# Side-chain replacements in a minibinder against the minor capsid component

The target was the minor capsid component: MTARVKTIRAIEPNVGTRKAFEKKLSAFSRSFLREAMGEIVTELLNEGLLVPEASDALPKLTARERRIFEKVNAGLAKGIDPETLRERIRSISAVKIARWLIAAEQKAKEISYWFCRSAARDVTLSQRRALAAAGISQGWLKSKFDVPIIRGQYISRPAAEQLPKYVEDATTLITKMTGTDLARLQDVLSEGLSSGADLATVRRTLETSQGFDAARAQRVALDQSVKVNQAIQRANSMAVGITEGIWIHVPGKYSSRQSHISMNGKRFKLSEGLYDSEAGRNVQCGELPFCRCVYKSIIPPDLLTTT

The starting minibinder: MIEKVYYLGDLRLEVFSDGKIEIYEKVNGKWETVLTLKNDPKSPYYYVISERLKKVPHLRKYKR

Computed backbone of the complex, before any changes:
Amino acid sequence: MTARVKTIRAIEPNVGTRKAFEKKLSAFSRSFLREAMGEIVTELLNEGLLVPEASDALPKLTARERRIFEKVNAGLAKGIDPETLRERIRSISAVKIARWLIAAEQKAKEISYWFCRSAARDVTLSQRRALAAAGISQGWLKSKFDVPIIRGQYISRPAAEQLPKYVEDATTLITKMTGTDLARLQDVLSEGLSSGADLATVRRTLETSQGFDAARAQRVALDQSVKVNQAIQRANSMAVGITEGIWIHVPGKYSSRQSHISMNGKRFKLSEGLYDSEAGRNVQCGELPFCRCVYKSIIPPDLLTTT
Amino acid sequence: MIEKVYYLGDLRLEVFSDGKIEIYEKVNGKWETVLTLKNDPKSPYYYVISERLKKVPHLRKYKR
Repeated sequence: MTARVKTIRAIEPNVGTRKAFEKKLSAFSRSFLREAMGEIVTELLNEGLLVPEASDALPKLTARERRIFEKVNAGLAKGIDPETLRERIRSISAVKIARWLIAAEQKAKEISYWFCRSAARDVTLSQRRALAAAGISQGWLKSKFDVPIIRGQYISRPAAEQLPKYVEDATTLITKMTGTDLARLQDVLSEGLSSGADLATVRRTLETSQGFDAARAQRVALDQSVKVNQAIQRANSMAVGITEGIWIHVPGKYSSRQSHISMNGKRFKLSEGLYDSEAGRNVQCGELPFCRCVYKSIIPPDLLTTT
Repeated sequence: MIEKVYYLGDLRLEVFSDGKIEIYEKVNGKWETVLTLKNDPKSPYYYVISERLKKVPHLRKYKR
């Protein structure tokens, strides 16, 4: 004789916003690598540490002369202490790319702000529609979702108060991608210089890592979309008096946590989250890396009668 | 006049007082001149070799 509770469906992240975020992250990494490489390579060429690409503008060598030049160049490169080359590349980076690091941080803030704002708009629209379809008064809903986020679109005040945290977290993550990209560029250059590689060889080696950039962008976009979606949804839910949900485990493309499979279907308080035996603490939907879990909101009976 | 000589296995580099670099290869026990790089700051081949030589003094042998 357990009475059925009224719920609204679990709301997943908007796929369009996630895909657009993924595209922006890929473009961000490509742009930074292009600019950083250009600055560092220019200085390496000026110092005679890197052989320019073959072109019609260069003096022509016979086949034997080219072979001997390449052997001499490689032999001399091997005579230079690898730690000296690595230090030189790091020193050039510190001097030549500082403005690009500043520009990259500003771009990371712009991407993060756009993404978090778009994700918040998306989930809030879906929540408002679901609540209205459940019979909640449109006028009452308008009074609870009164903070502008995008022209003509609104979120709740508690959700708006959460947004700066998620913008900051995403900015930090994207900015750290710049550091990873620079370290990878420096490694490719250091190996190339130690072997006497020319610019064309260095460029090809860096290009073979392009698949890594796309996969990273996909992972970051997926993870951040769930985190923001769940956090904003939770803040909006509590703003309208929804205090409980039903945990829904969503299988992902990555391995599922066994504890999260067993949490499926359990009722929980949104303010507390749900105990995760593998984490040894309460967690929220979407909190842990690559968690895709969502919740169905439980509509309290008094919300239906007072609105 | 030869000022500096460098050896890289079967290769020998001679740096002249005017900055010219001559590169020899040891072929069948004999040194053969293979590449002459004039002291031309616009030549990337000359520039790369001359700058690298500054960074490998441990490979240098004194003129006989």

All structures and binding effects described here are computational predictions, not experimental measurements.

## 1. Y45R

In the starting design, the first parent, helix residue Tyr45 packed against target Pro59, Leu61 and Phe69 and hydrogen-bonded to the Pro59 backbone. Y45R was predicted to destabilize binding and was dropped. Arginine kept the hydrogen bond but lost the packing on Pro59, suggesting that a ring covered this nonpolar patch better than a flexible chain.

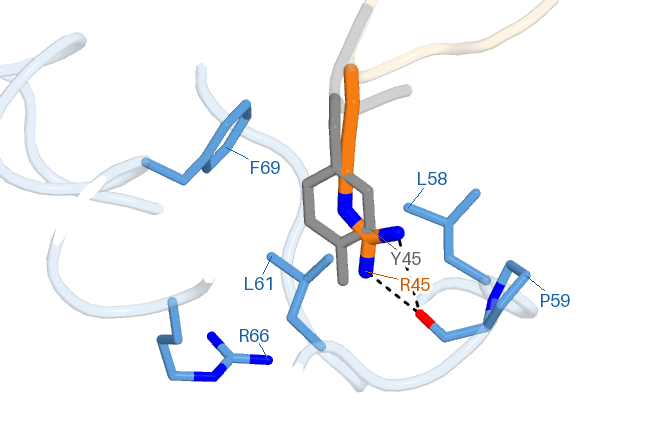
Y45R, with the old side chain gray, the new one orange, and target Pro59, Leu61 and Phe69 blue. These views use one predicted model apiece and draw its polar contacts as dashes; the discussion ignores those that don't recur across predictions.

## 2. L8F

Leu8, on the binder's first strand, rested against target Val72, Gly75 and Leu76. Predicted engagement of the target waned sharply in the L8F mutant. It could not be placed reliably, perhaps because a rigid ring needed more room than the target helix allowed.

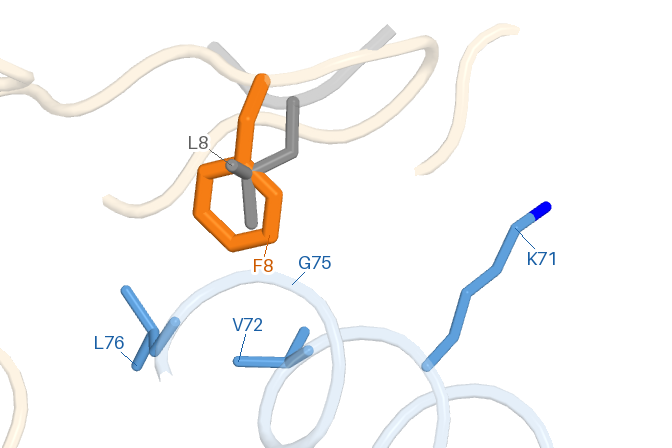
L8F beside target Val72, Gly75 and Leu76.

## 3. L59Q

Binder loop residue Leu59 only grazed target Leu76. With L59Q, computed affinity was greatly diminished versus the parent. No dependable binding mode emerged, and so faint an original contact does not explain the loss.

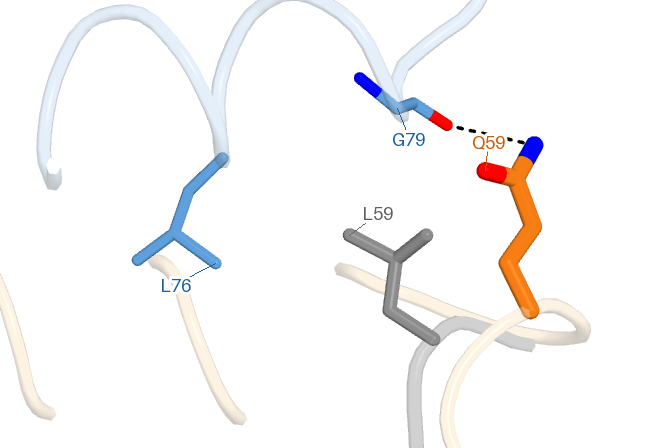
L59Q near target Leu76 and Gly79.

## 4. Y47F

Tyr47, on the binder helix, lay against target Asn46, Glu47 and Gly48 and hydrogen-bonded to the Asn46 backbone. With the parent as the baseline, Y47F raised predicted affinity, and this mutant became the parent.

Phenylalanine touched the same residues without the hydrogen bond. A hydroxyl must shed water to bond at an interface, and this one may not have repaid that cost.

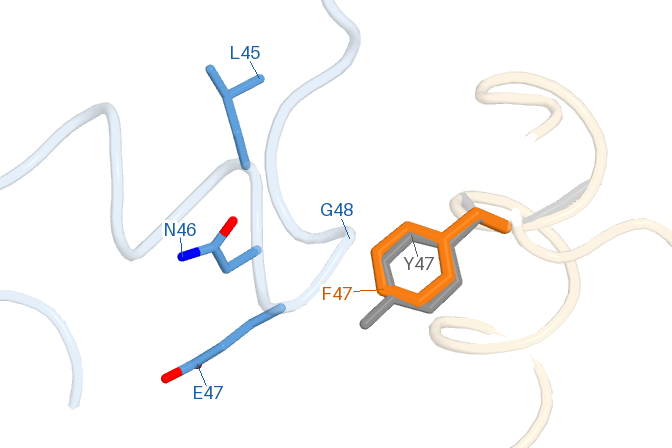
Y47F beside target Asn46, Glu47 and Gly48.

## 5. F47M

The binder's new Phe47 covered target Asn46, Glu47 and Gly48. After F47M, the binder showed a loss in modelled affinity, so Phe47 stayed. Methionine merely brushed Gly48. Since both aromatic residues had covered the whole stretch, a flat ring probably suited this surface.

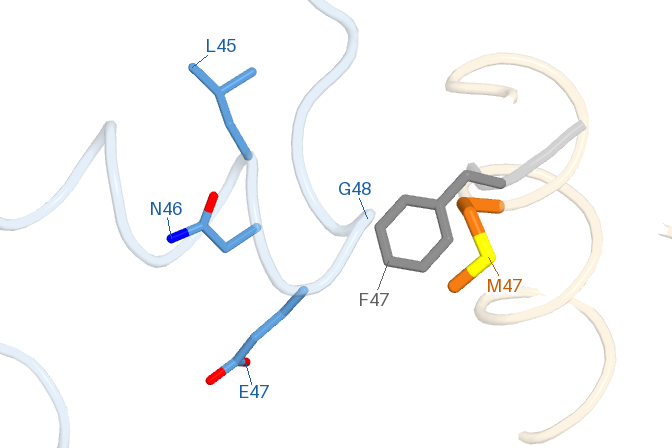
F47M beside target Asn46, Glu47 and Gly48.

## 6. L59I

Binder Leu59 now made glancing contact with target Leu76 and Gly79. The computed verdict on L59I was destabilizing for binding. Isoleucine still skimmed Leu76, but neighboring binder His58 lost its packing and hydrogen bond with Gly79. Taken with L59Q, this hinted that leucine's shape helped position the loop.

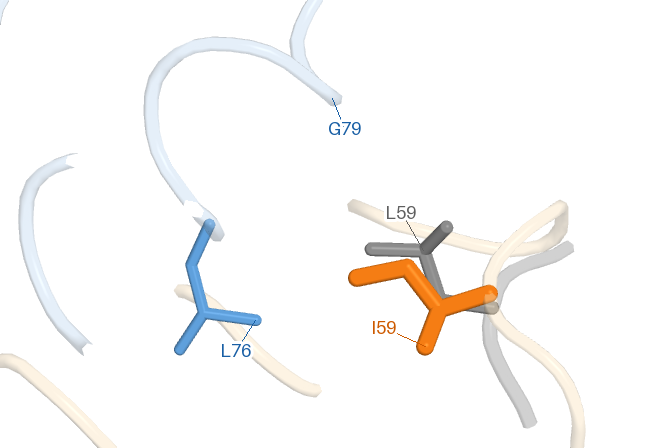
L59I near target Leu76 and Gly79.

## 7. R52I

Arg52, on the binder helix, hydrogen-bonded to target Asn73 and the Leu49 backbone and leaned on Leu76. Modelled engagement of the target fell steeply in the R52I mutant. Its placement was uncertain, but a short, nonpolar side chain could supply neither hydrogen bond, a likely source of the loss.

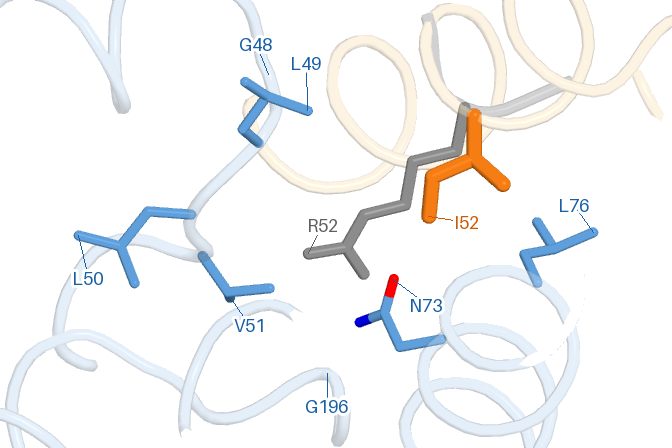
R52I laid onto the parent's pose, with target Leu49, Asn73 and Leu76.

## 8. R52K

Lysine next replaced binder Arg52, the link to target Leu49, Asn73 and Leu76. With R52K, predicted affinity improved over the parent, and the mutant carrying both Y47F and R52K became the new parent.

Lysine kept the Asn73 hydrogen bond and Leu76 contact, and packed against Leu49 instead of bonding to it. Elsewhere, binder Ile49 gained contact with target Asn73 and Leu76, and binder Glu25 formed a salt bridge with target Lys71. The slimmer side chain may have let the surfaces settle together.

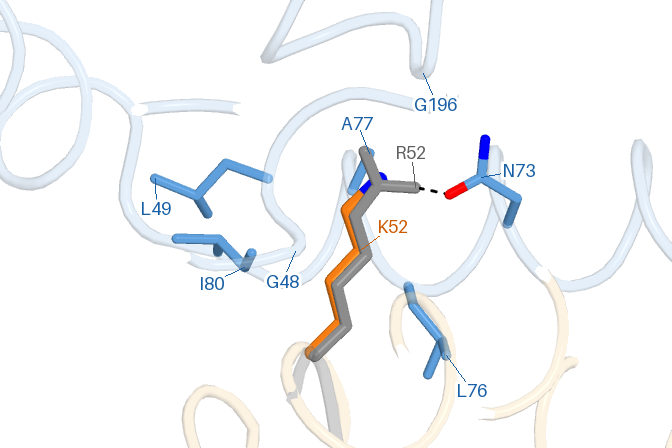
R52K among target Leu49, Asn73 and Leu76.

## 9. I49Y

Ile49, on the binder helix, nestled among target Phe69, Val72, Asn73 and Leu76. Against the parent baseline, I49Y greatly lowered computed affinity. No trustworthy complex was obtained. Tyrosine was probably too large for this mostly hydrophobic site.

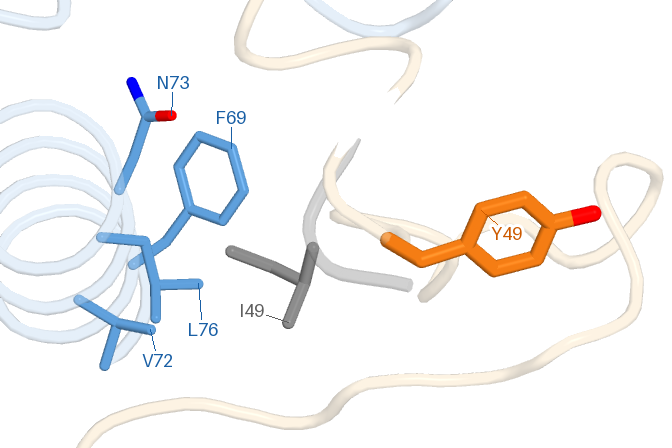
I49Y laid onto the parent's pose, with target Phe69, Val72, Asn73 and Leu76.

## 10. Y45K

Binder Tyr45 still covered target Pro59, Leu61 and Phe69, with hydrogen bonds to the Pro59 backbone and now Arg66. After Y45K, the binder showed a large loss in predicted affinity.

Lysine retained those packing partners and formed a salt bridge with target Glu65, but both hydrogen bonds vanished and the binder shifted. As with arginine, a charged chain seemed a poor substitute for the ring, even with a new ion pair.

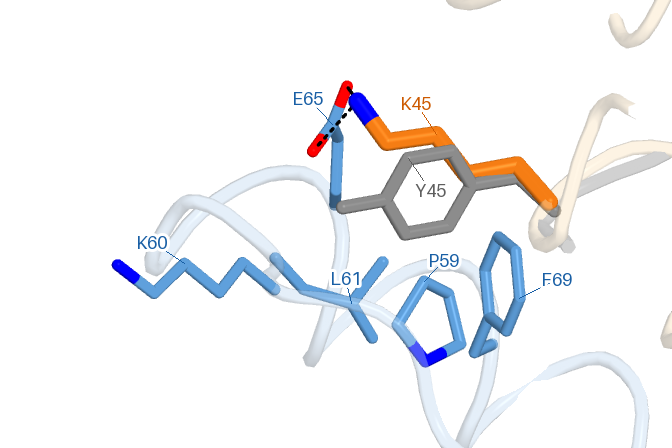
Y45K with the parent laid onto the new pose, near target Pro59, Leu61, Glu65 and Phe69.

## 11. V48H

Val48, on the binder helix, touched target Gly48 and Val51. V48H was predicted to be strongly destabilizing for binding.

Histidine added a hydrogen bond to the Gly48 backbone and reached target Pro52. However, binder Leu35, Ile49 and Glu25 lost contact with target Phe69, Asn73 and Lys71, respectively. The larger, polar ring may have gained its local contacts at the expense of the wider fit.

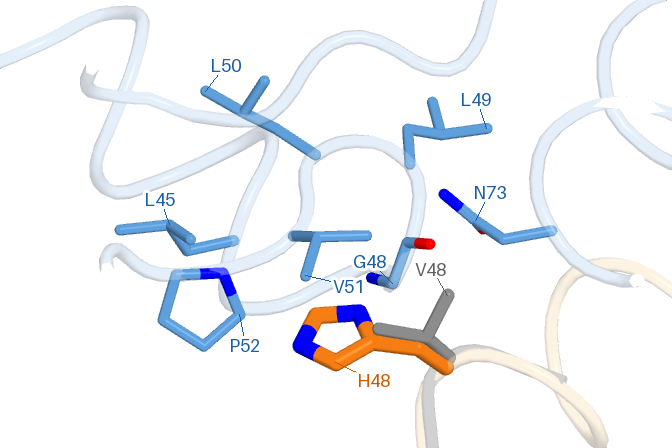
V48H beside target Gly48, Val51 and Pro52.

## 12. P44V

Pro44, early in the binder helix, met target loop residues Pro52, Leu58 and Pro59. Predicted engagement persisted essentially unchanged in the P44V mutant, which was not carried forward. Valine kept only Pro52, but new contacts elsewhere, including binder Val48 with target Phe69, may have compensated.

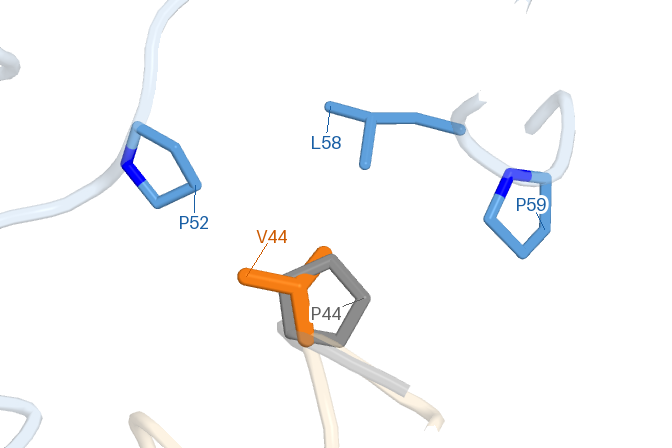
P44V beside target Pro52, Leu58 and Pro59.

## 13. E51K

Glu51, on the binder helix, lay against target Glu47 and Gly48. With E51K, modelled affinity dropped far below the parent's. The mutant had no well-defined position on the target. The contacts do not explain this, since charge alone would favor lysine beside Glu47.

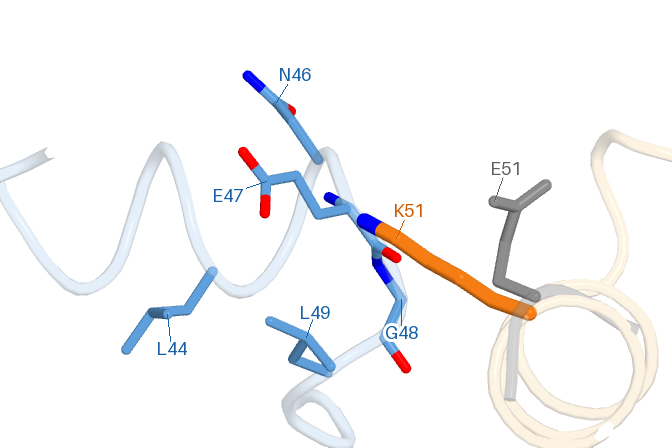
E51K laid onto the parent's pose, with target Glu47 and Gly48.

## 14. E25F

Glu25, on the binder's third strand, formed salt bridges with target Arg67 and Lys71. Relative to the parent, E25F lowered predicted affinity severely. The binding geometry was unresolved, but phenylalanine cannot pair with either positive charge, which probably contributed.

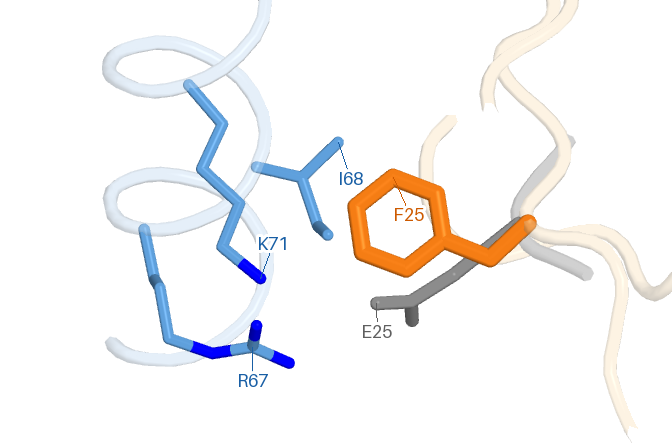
E25F laid onto the parent's pose, with target Arg67, Ile68 and Lys71.

## 15. V56L

Binder loop residue Val56 contacted target Gly79 and Ile80. After V56L, the binder showed a loss in computed affinity. Leucine also reached target Leu76, but binder Lys55 left target Leu49 and Ile80, and the salt bridge to target Lys71 disappeared. The extra length may have displaced neighboring interactions.

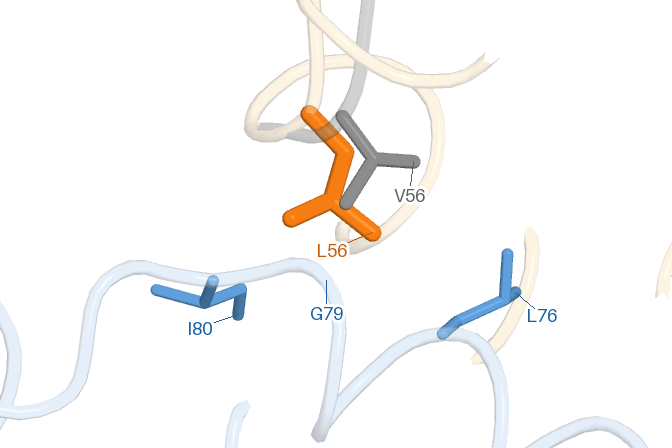
V56L beside target Leu76, Gly79 and Ile80.

## 16. V34G

Val34, on the binder's fourth strand, packed against target Arg64 and Ile68. The predicted verdict on V34G was roughly neutral, and the parent was retained. Glycine made little contact, but the backbone of binder Thr33 hydrogen-bonded to Arg64 and binder Ile23 reached Ile68, possibly offsetting the missing side chain.

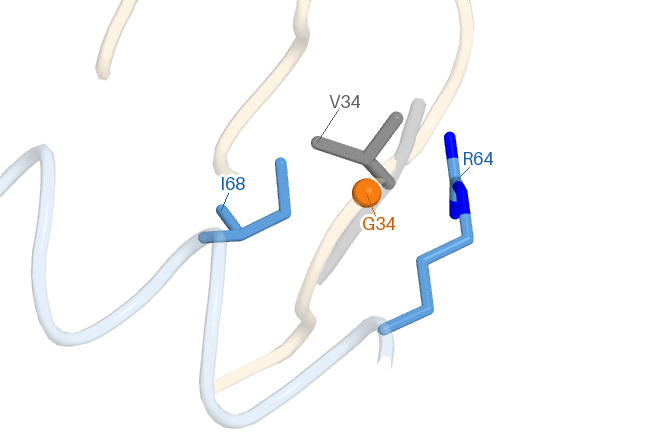
V34G beside target Arg64 and Ile68.

## 17. K52H

Binder Lys52 lay against target Leu49 and Leu76 and hydrogen-bonded to Asn73. Modelled engagement of the target waned in the K52H mutant.

Histidine added contacts with target Ala77 and Ile80 and bonded to the Gly48 backbone, but lost Asn73. The salt bridge to target Lys71 also broke. Since lysine and arginine both outperformed histidine and isoleucine, this position apparently needed a long, positively charged donor that could reach Asn73.

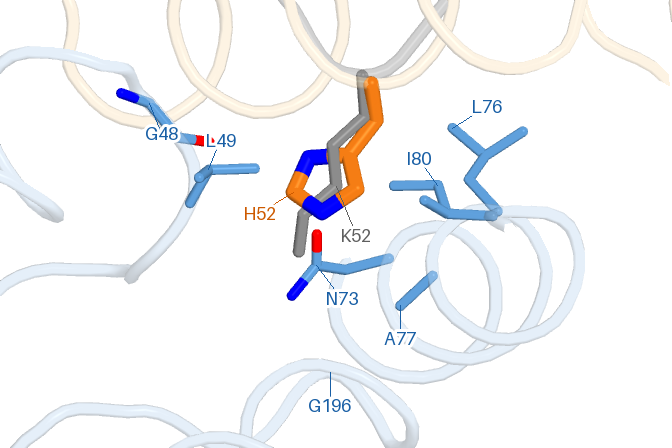
K52H among target Gly48, Leu49, Asn73 and Leu76.

## The final design and what the predictions favor

The best design carried Y47F and R52K and was predicted to bind far better than the start.

Its sequence: MIEKVYYLGDLRLEVFSDGKIEIYEKVNGKWETVLTLKNDPKSPYYFVISEKLKKVPHLRKYKR

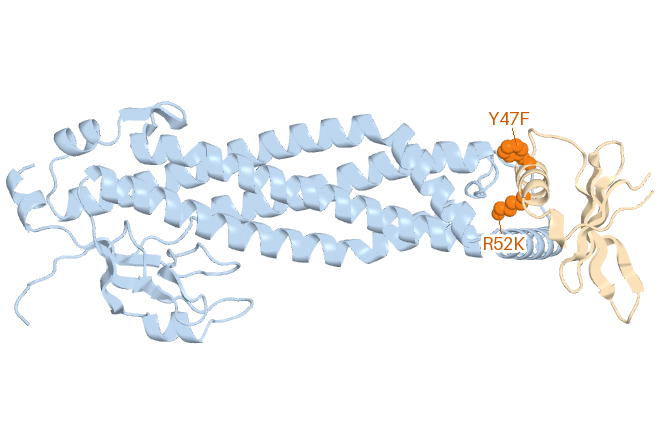
The final complex, with the target pale blue, the binder pale orange, and the Y47F and R52K side chains as orange spheres.

The predictions favor compact aliphatic side chains against the target helix bearing Phe69, Val72 and Leu76, particularly binder Leu8 and Ile49. They favor aromatic rings at two binder positions: Tyr45 against target Pro59, Leu61 and Phe69, and Phe47 across target Asn46 to Gly48. The preferred polar anchors are binder Lys52, reaching target Asn73, and acidic binder Glu25, facing target Arg67 and Lys71.

On the binder, the predictions argue against added bulk at Leu8, Val48, Ile49 and Val56, positive charge at Tyr45 or Glu51, and disturbing Leu59 despite its sparse contacts. Pro44 and Val34 each tolerated the one replacement tried. Several mutants gained a hydrogen bond or salt bridge yet lost predicted affinity, so a new contact should be weighed against what it disrupts elsewhere.